A binder for this site had to cover exposed hydrophobic and aromatic side chains on a set of β-strands while accommodating the acidic and basic residues around them. The target was a terminal repeat-encoded protein from unclassified Caudoviricetes, or possibly one domain of it.

Target sequence: MNLIFERDDWSVDHEIIIKFKDGNFDWIDPLVSVHEDDGKLVVENERGHTYDYMLDDIEKYRIRVYSSEDIYDVEG

The starting binder was a nanobody of 123 residues: QVKLEESGGGSVQAGGSLRLSCAASGHIYRHHIWGWFRQVPGKEREGVARIHSVVGWTWYADSVRDRFTISQDNAKNTVYLQMNSLKLEDTAIYYCTLELFYGSGSTDSELVWGQGTQVTVSS

The predicted pose of the binder on its target:
Amino acid sequence: MNLIFERDDWSVDHEIIIKFKDGNFDWIDPLVSVHEDDGKLVVENERGHTYDYMLDDIEKYRIRVYSSEDIYDVEG
Amino acid sequence: QVKLEESGGGSVQAGGSLRLSCAASGHIYRHHIWGWFRQVPGKEREGVARIHSVVGWTWYADSVRDRFTISQDNAKNTVYLQMNSLKLEDTAIYYCTLELFYGSGSTDSELVWGQGTQVTVSS
């Protein structure tokens, strides 16, 4: 098991955005932990849900902090 | 409900360029994926390009890589497809798509399709 991210400041929310090799994407928030285990990227959110992704399917991913300027208003 | 409206299709000679636009009406959540698909009559639809709203990451089908460019203007709820060096085989109906994420994970998503716009490339 290789730990990538573990939440330690509960006043700050993080998300992960994943790009797959086939051109699909996924998004999980709010993050509690991200680790690699047995060829998988394992992601856990605050609701206790765990998401497993095969590392071989992943092109890249990014873990980032939410900001109020980033959320829910994409119109001008 | 989100609705999509494509524009910019038409006829052009091989080697030419066209720019497709697609505007969304309705509320769009921060996480969304714009896409373009195309379909030649009698064949299955194929993906052409995608762009992620937050990180700006793109994907292109091999057949269009380096000739087509997807871009977005999220302030205008609009996606574009710049098509350069057009070939006869690019002739198709082009569909705009918008994948909306209402929550974490792909299980809370909705895929919206436009009505399509014809692109015809002639020699």

Numbering is sequential along each chain and follows no antibody scheme. All structures and outcomes here were predicted by a model, and none was tested by experiment.

In the starting complex, the binder's CDR2 lay over target I17 and F25, CDR1 reached target E15, W27 and the C-terminal stretch, and CDR3 ran alongside target D26 to D29. Each step was made on the best design so far, the incumbent, and its substitutions were carried forward only if they improved on it.

The first step was S106R in CDR3, where the serine's backbone hydrogen-bonded to target D26. The mutant was predicted to preserve target binding. Arginine kept that bond and added packing against target F25 and D26. A main-chain interaction can survive a change of side chain, which probably explained the tolerance, but the extra packing brought no evident benefit.

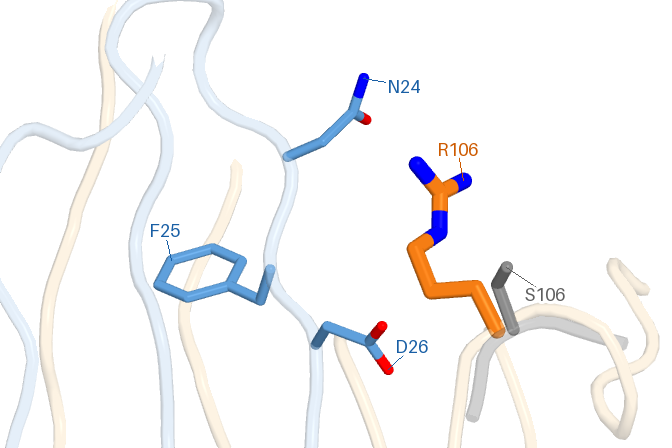
S106R, with the old side chain in gray, the new one in orange, and target N24, F25 and D26 in blue. Dashes in these pictures mark polar contacts in a single prediction; the text goes by what most predictions agree on, which may be fewer bonds.

S106N replaced the same serine, again beside target D26, with a short amide. Versus the incumbent, this variant was predicted to be an equally good binder. Asparagine retained the backbone hydrogen bond and rested against D26, further suggesting that the main chain mattered more than the side chain in this arrangement of the loop.

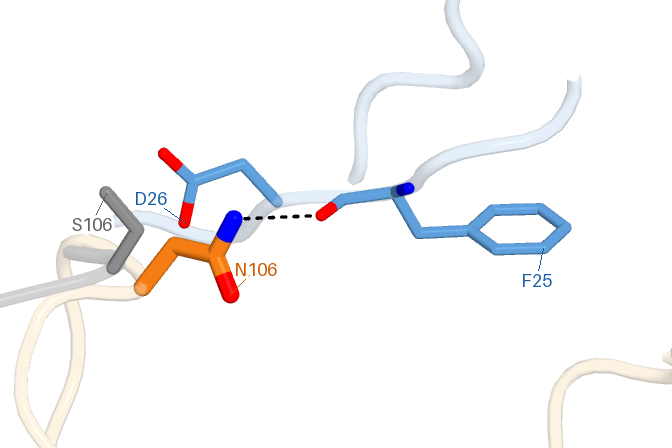
S106N beside target F25 and D26.

W57Y changed a CDR2 tryptophan that lay against target I17, K19, F25, K60, Y61 and R62. Per the model, it probably impaired recognition of the target severely. The variant could not be placed reliably, so its contacts were unknown. Tyrosine's smaller ring plausibly failed to span a patch where the indole covered both hydrophobic residues and the long stems of lysine and arginine.

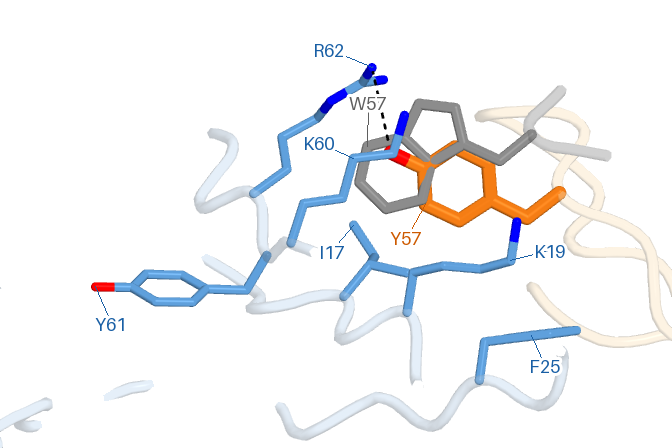
W57Y among target I17, K19, F25, K60, Y61 and R62.

The next step paired R30K in CDR1 with W59V in CDR2. The arginine had formed a salt bridge with target E15 and touched D70, I71 and Y72, close to the like charge of R64; the tryptophan had rested on target D22 and G23. The variant was modelled to be about as good a binder as the incumbent. Lysine stayed near target R64 and touched only D70, while valine met G23 and F25. Neither the salt bridge nor the large ring seemed essential, although one substitution could have offset the other.

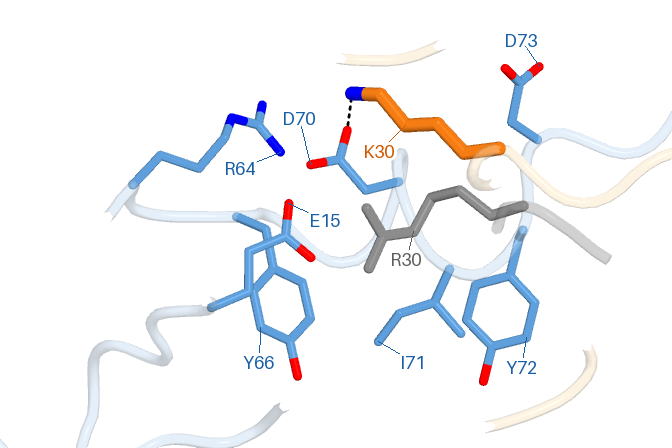
R30K with target E15, R64, D70, I71 and Y72.

S104T added a methyl group to a CDR3 serine that touched target I28 and hydrogen-bonded to target R47 and to the side chain and backbone of D29. Predicted affinity roughly matched the incumbent's. Threonine kept only the bond to the D29 backbone, and binder R30 gained a salt bridge with D29. Either the serine's other bonds were worth little or the new ion pair compensated for them.

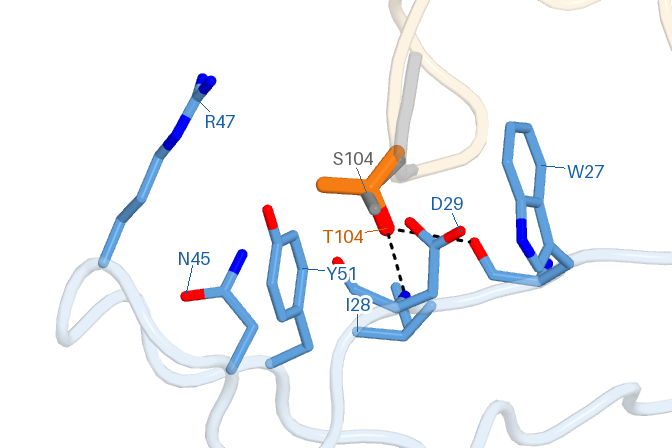
S104T near target I28, D29 and R47.

R30H and W57Y were then made together, altering the arginine paired with target E15 and the tryptophan spread over target I17, F25 and their neighbours. Computed target binding was greatly diminished in this mutant, and no dependable binding geometry emerged. W57Y had already caused a large loss alone, so the result said little about histidine at position 30.

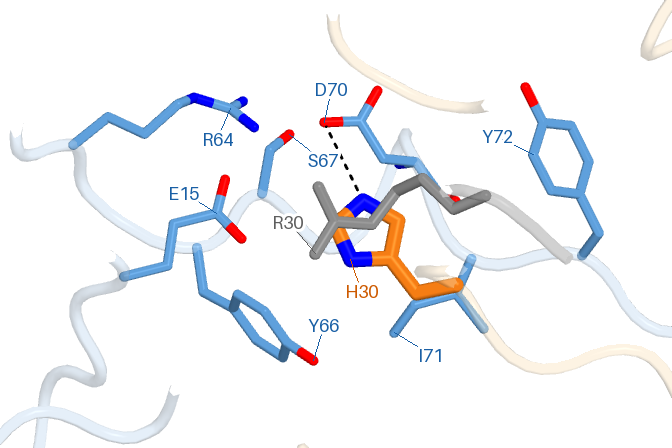
R30H with target E15, R64, Y66, S67 and D70.

Another step combined R30H with R50A. Besides the arginine at target E15, this replaced a CDR2 arginine that hydrogen-bonded to the backbone of target G23. Versus the incumbent, the variant was predicted to be much the weaker binder. There was no trustworthy pose to inspect. Alanine's side chain cannot donate a hydrogen bond to G23, which offered one explanation, but the two substitutions were not separated.

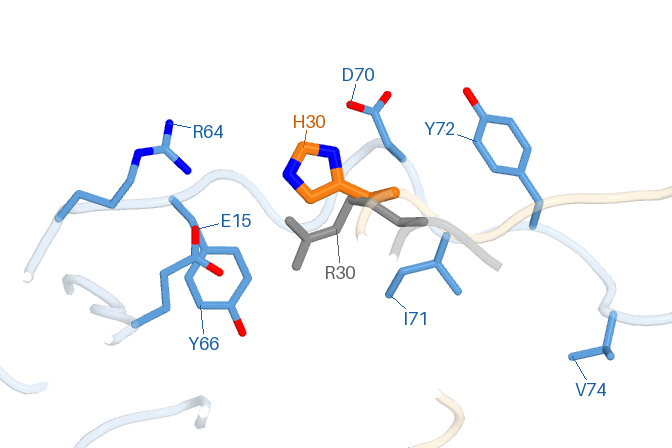
R30H with target E15, R64, D70, Y72 and V74.

S104V removed the hydroxyl from the serine that bonded to target D29 and R47. Per the model, it probably left recognition intact. Valine lay against both residues without hydrogen bonds; elsewhere, binder H27 reached target D73 and binder H31 lost contact with target I17. The serine's bonds appeared dispensable, perhaps because water could satisfy these polar partners equally well.

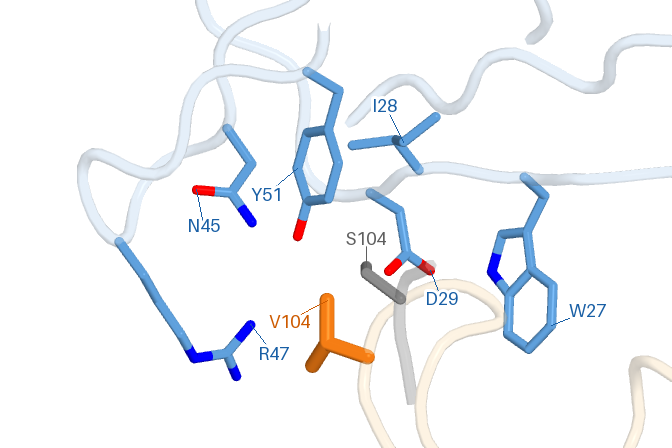
S104V near target I28, D29 and R47.

I28N in CDR1 and V54H in CDR2 made two aliphatic binder residues polar. The isoleucine had touched target V74, and the valine target I17 and R64. The variant was expected to be a worse binder than the incumbent, and its placement was too uncertain to assign contacts. Lost hydrophobic contact at either position, or crowding by the larger histidine, could have been responsible.

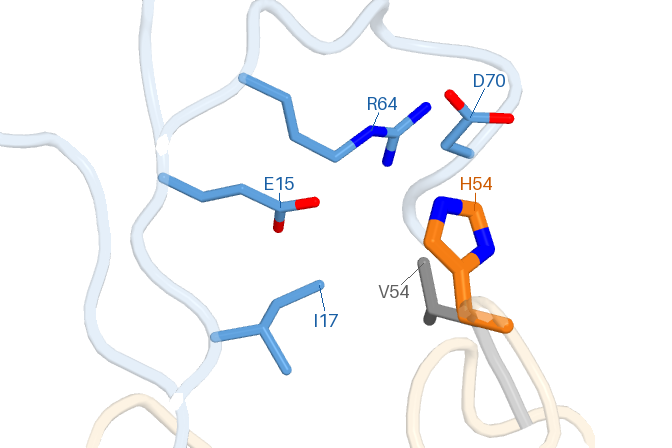
V54H with target E15, I17, R64 and D70.

S104Y put a large aromatic side chain where serine had engaged target I28, D29 and R47. Computed affinity was about level with the incumbent's. Tyrosine leaned on target R47 and H49, binder R30 gained a salt bridge with target D29, and binder V55 lost contact with target R62. Position 104 evidently had room for a ring. The starting design remained the incumbent.

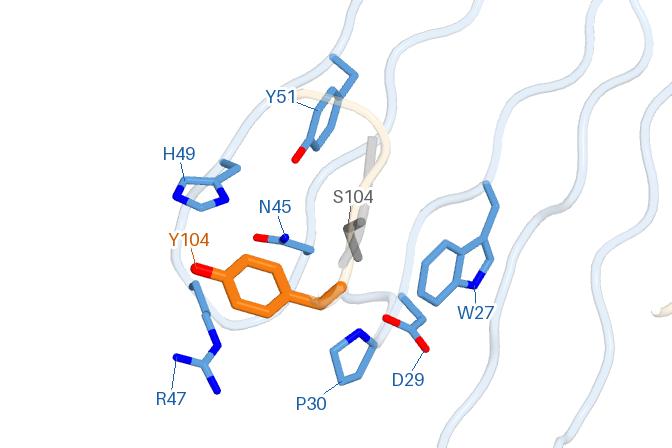
S104Y near target D29, R47, H49 and Y51.

H52M changed a CDR2 histidine that sat on target I17 and F25. The mutant showed enhanced target binding in the prediction and became the incumbent. Methionine touched the same residues, although binder I28, H31 and V55 lost contact with target V74, I17 and R62, respectively. The gain probably came from a better chemical match: a flexible, nonpolar thioether can fit against isoleucine and phenylalanine without the cost of burying histidine's nitrogens.

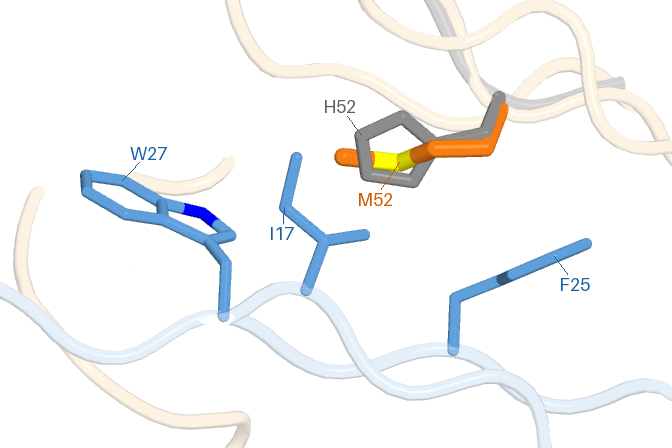
H52M against target I17, F25 and W27.

With M52 in place, V55T altered a CDR2 valine that touched target I17. Versus the incumbent, the variant was predicted to be the weaker binder. Threonine still touched I17, so the contacts alone did not explain the loss. Because the two side chains are nearly the same shape, the likely cause was a hydroxyl replacing a methyl beside a hydrophobic partner.

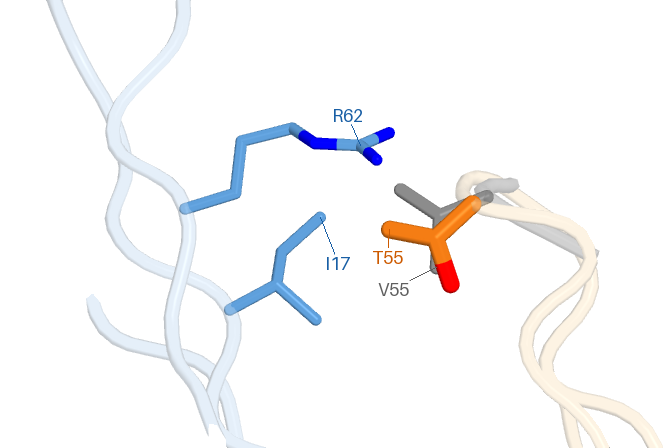
V55T beside target I17 and R62.

I33V shortened a CDR1 isoleucine that rested on target F25. Per the model, recognition was probably unaffected, and the incumbent stayed. Valine still reached F25, suggesting that a slightly smaller side chain could serve here while remaining nonpolar.

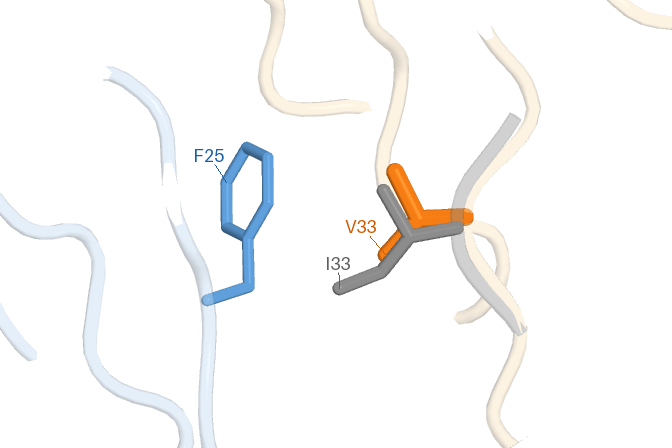
I33V against target F25.

The following step joined Y29R in CDR1 to S104Y in CDR3. Binder Y29 had only grazed target D73, while S104 in this incumbent touched target I28 and hydrogen-bonded to D29. The variant was modelled to be a far better binder than the incumbent, and both substitutions were carried forward alongside H52M. R29 had no persistent partner on the target, whereas Y104 lay against target R47 and hydrogen-bonded to it. The binder also moved: its H31 gained packing on target E15 and its I33 on target W27, and its G105 exchanged a backbone-to-backbone bond with W27 for a different backbone hydrogen bond to that residue.

Neither substitution could be credited alone. S104Y had been neutral before M52 was present, and Y29R was never tried separately. The gain may have come from the new seating around target W27, or from longer-range attraction between the added arginine and the acidic target.

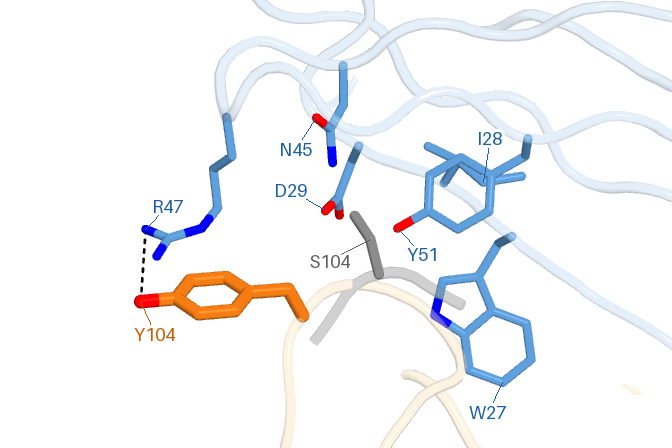
S104Y near target W27, I28, D29 and R47.

On this new incumbent, V55N put an amide in place of the valine touching target I17. Predicted affinity decreased sharply. Asparagine still met I17, and binder R30 gained salt bridges with target E15 and D29, while the backbone of binder V54 bonded to target R64. However, binder G105 and S106 lost backbone hydrogen bonds to target W27, and binder H31 lost its packing on E15. As with threonine, polarity beside I17 was the likely problem, here accompanied by disruption along CDR3.

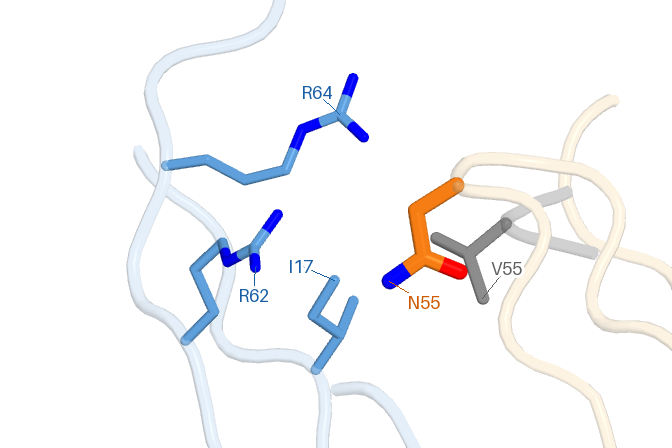
V55N beside target I17, R62 and R64.

R50E reversed the charge of the arginine that bonded to the backbone of target G23. The mutant's modelled target binding was greatly diminished. Glutamate only brushed target G23 and F25, and the binder shifted, bringing its V54 onto target I17 but costing its I33, M52 and G105 their contacts with target W27. A carboxylate cannot replace arginine as a hydrogen-bond donor, and nearby acids such as target D22 may also have repelled it. The earlier loss in the pair containing R50A was consistent with a need for that donor.

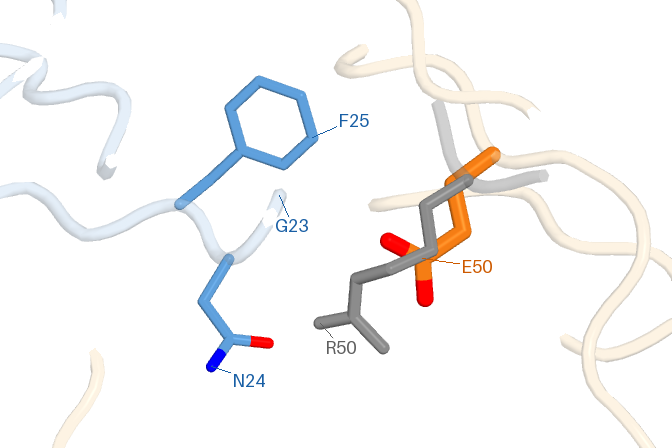
R50E near target G23, N24 and F25.

G105N added a side chain to the CDR3 glycine whose backbone bonded to target W27. Versus the incumbent, the variant was expected to be a far weaker binder. Asparagine touched target Y51, but positions 105 and 106 lost backbone bonds to W27, and binder H31 and I33 lost packing on target E15 and W27. New contacts from binder R30, V54 and S106 to target E15, I17 and D26, respectively, did not make up for this. Glycine's small size or backbone freedom probably let the loop lie close to the target strand.

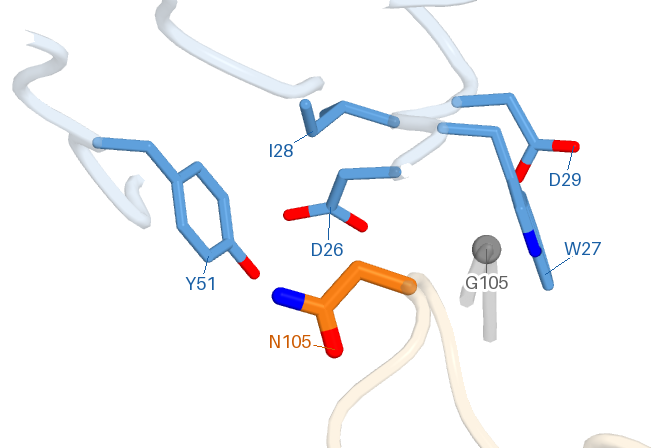
G105N with target D26, W27, D29 and Y51.

R30K was tried alone, at a point when the arginine touched target D70 and E75 and formed a salt bridge with D70. Per the model, it probably left recognition intact, and it was not adopted. Lysine kept the packing and salt bridge at D70, though it lost E75 and sat near the positive charge of target R64. Either cation seemed adequate at this acidic edge.

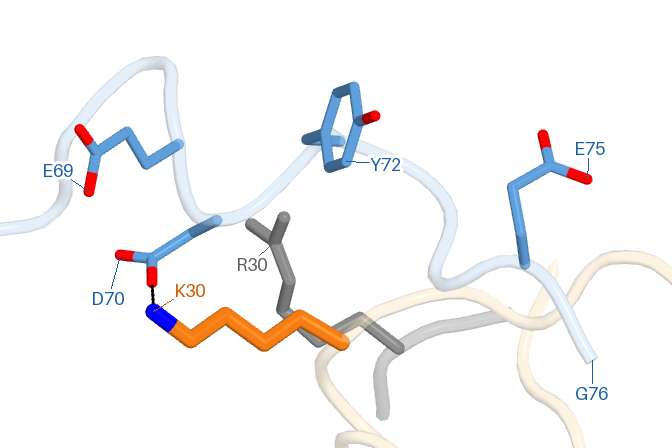
R30K near target E69, D70, Y72 and E75.

S106N was revisited with the serine now packed against target D26 and W27, hydrogen-bonded to D26, and bonded to the W27 backbone through both its hydroxyl and its main chain. The variant was predicted to be a worse binder than the incumbent. Asparagine bonded to the target F25 backbone and made packing and a backbone bond with D26, but lost the interactions with W27, as did binder I33. A substitution tolerated earlier had become costly, probably because the repositioned loop now made specific use of serine's small hydroxyl.

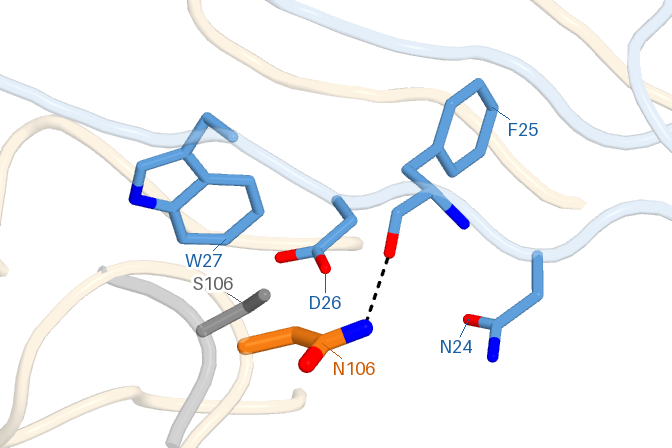
S106N along target N24, F25, D26 and W27.

The best design overall carried Y29R, H52M and S104Y. It was predicted to bind far better than the starting nanobody, with moderate confidence in the modelled interface.

Final sequence: QVKLEESGGGSVQAGGSLRLSCAASGHIRRHHIWGWFRQVPGKEREGVARIMSVVGWTWYADSVRDRFTISQDNAKNTVYLQMNSLKLEDTAIYYCTLELFYGYGSTDSELVWGQGTQVTVSS

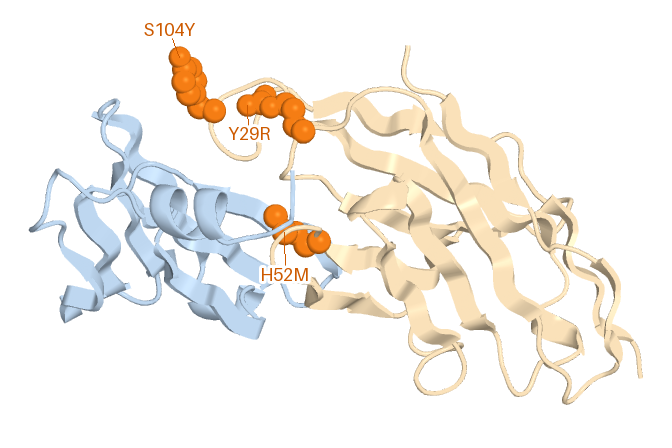
The whole final complex, with the target in pale blue, the binder in pale orange, and the side chains that differ from the start as orange spheres.

Taken together, the predictions favored a nonpolar CDR2 surface over target I17 and F25, with tryptophan at binder position 57, methionine at 52 and valine at 55, supported by isoleucine or valine at 33 in CDR1. Beside that core, they favored arginine at 50 as a donor to the target G23 backbone, and glycine at 105 with serine at 106 to hold CDR3 against target D26 and W27. Arginine at 29 and tyrosine at 104 were supported only as a pair, in the presence of M52.

The edges were more forgiving: binder position 30 accepted either arginine or lysine, 104 accepted varied side chains in the starting design, and 59 accepted valine alongside R30K. The predictions argued against a smaller ring at 57, polar side chains at 55, an acid at 50, and asparagine at 105 or 106 in the final pose. Additional salt bridges at the edge did not rescue variants whose hold around target W27 had loosened.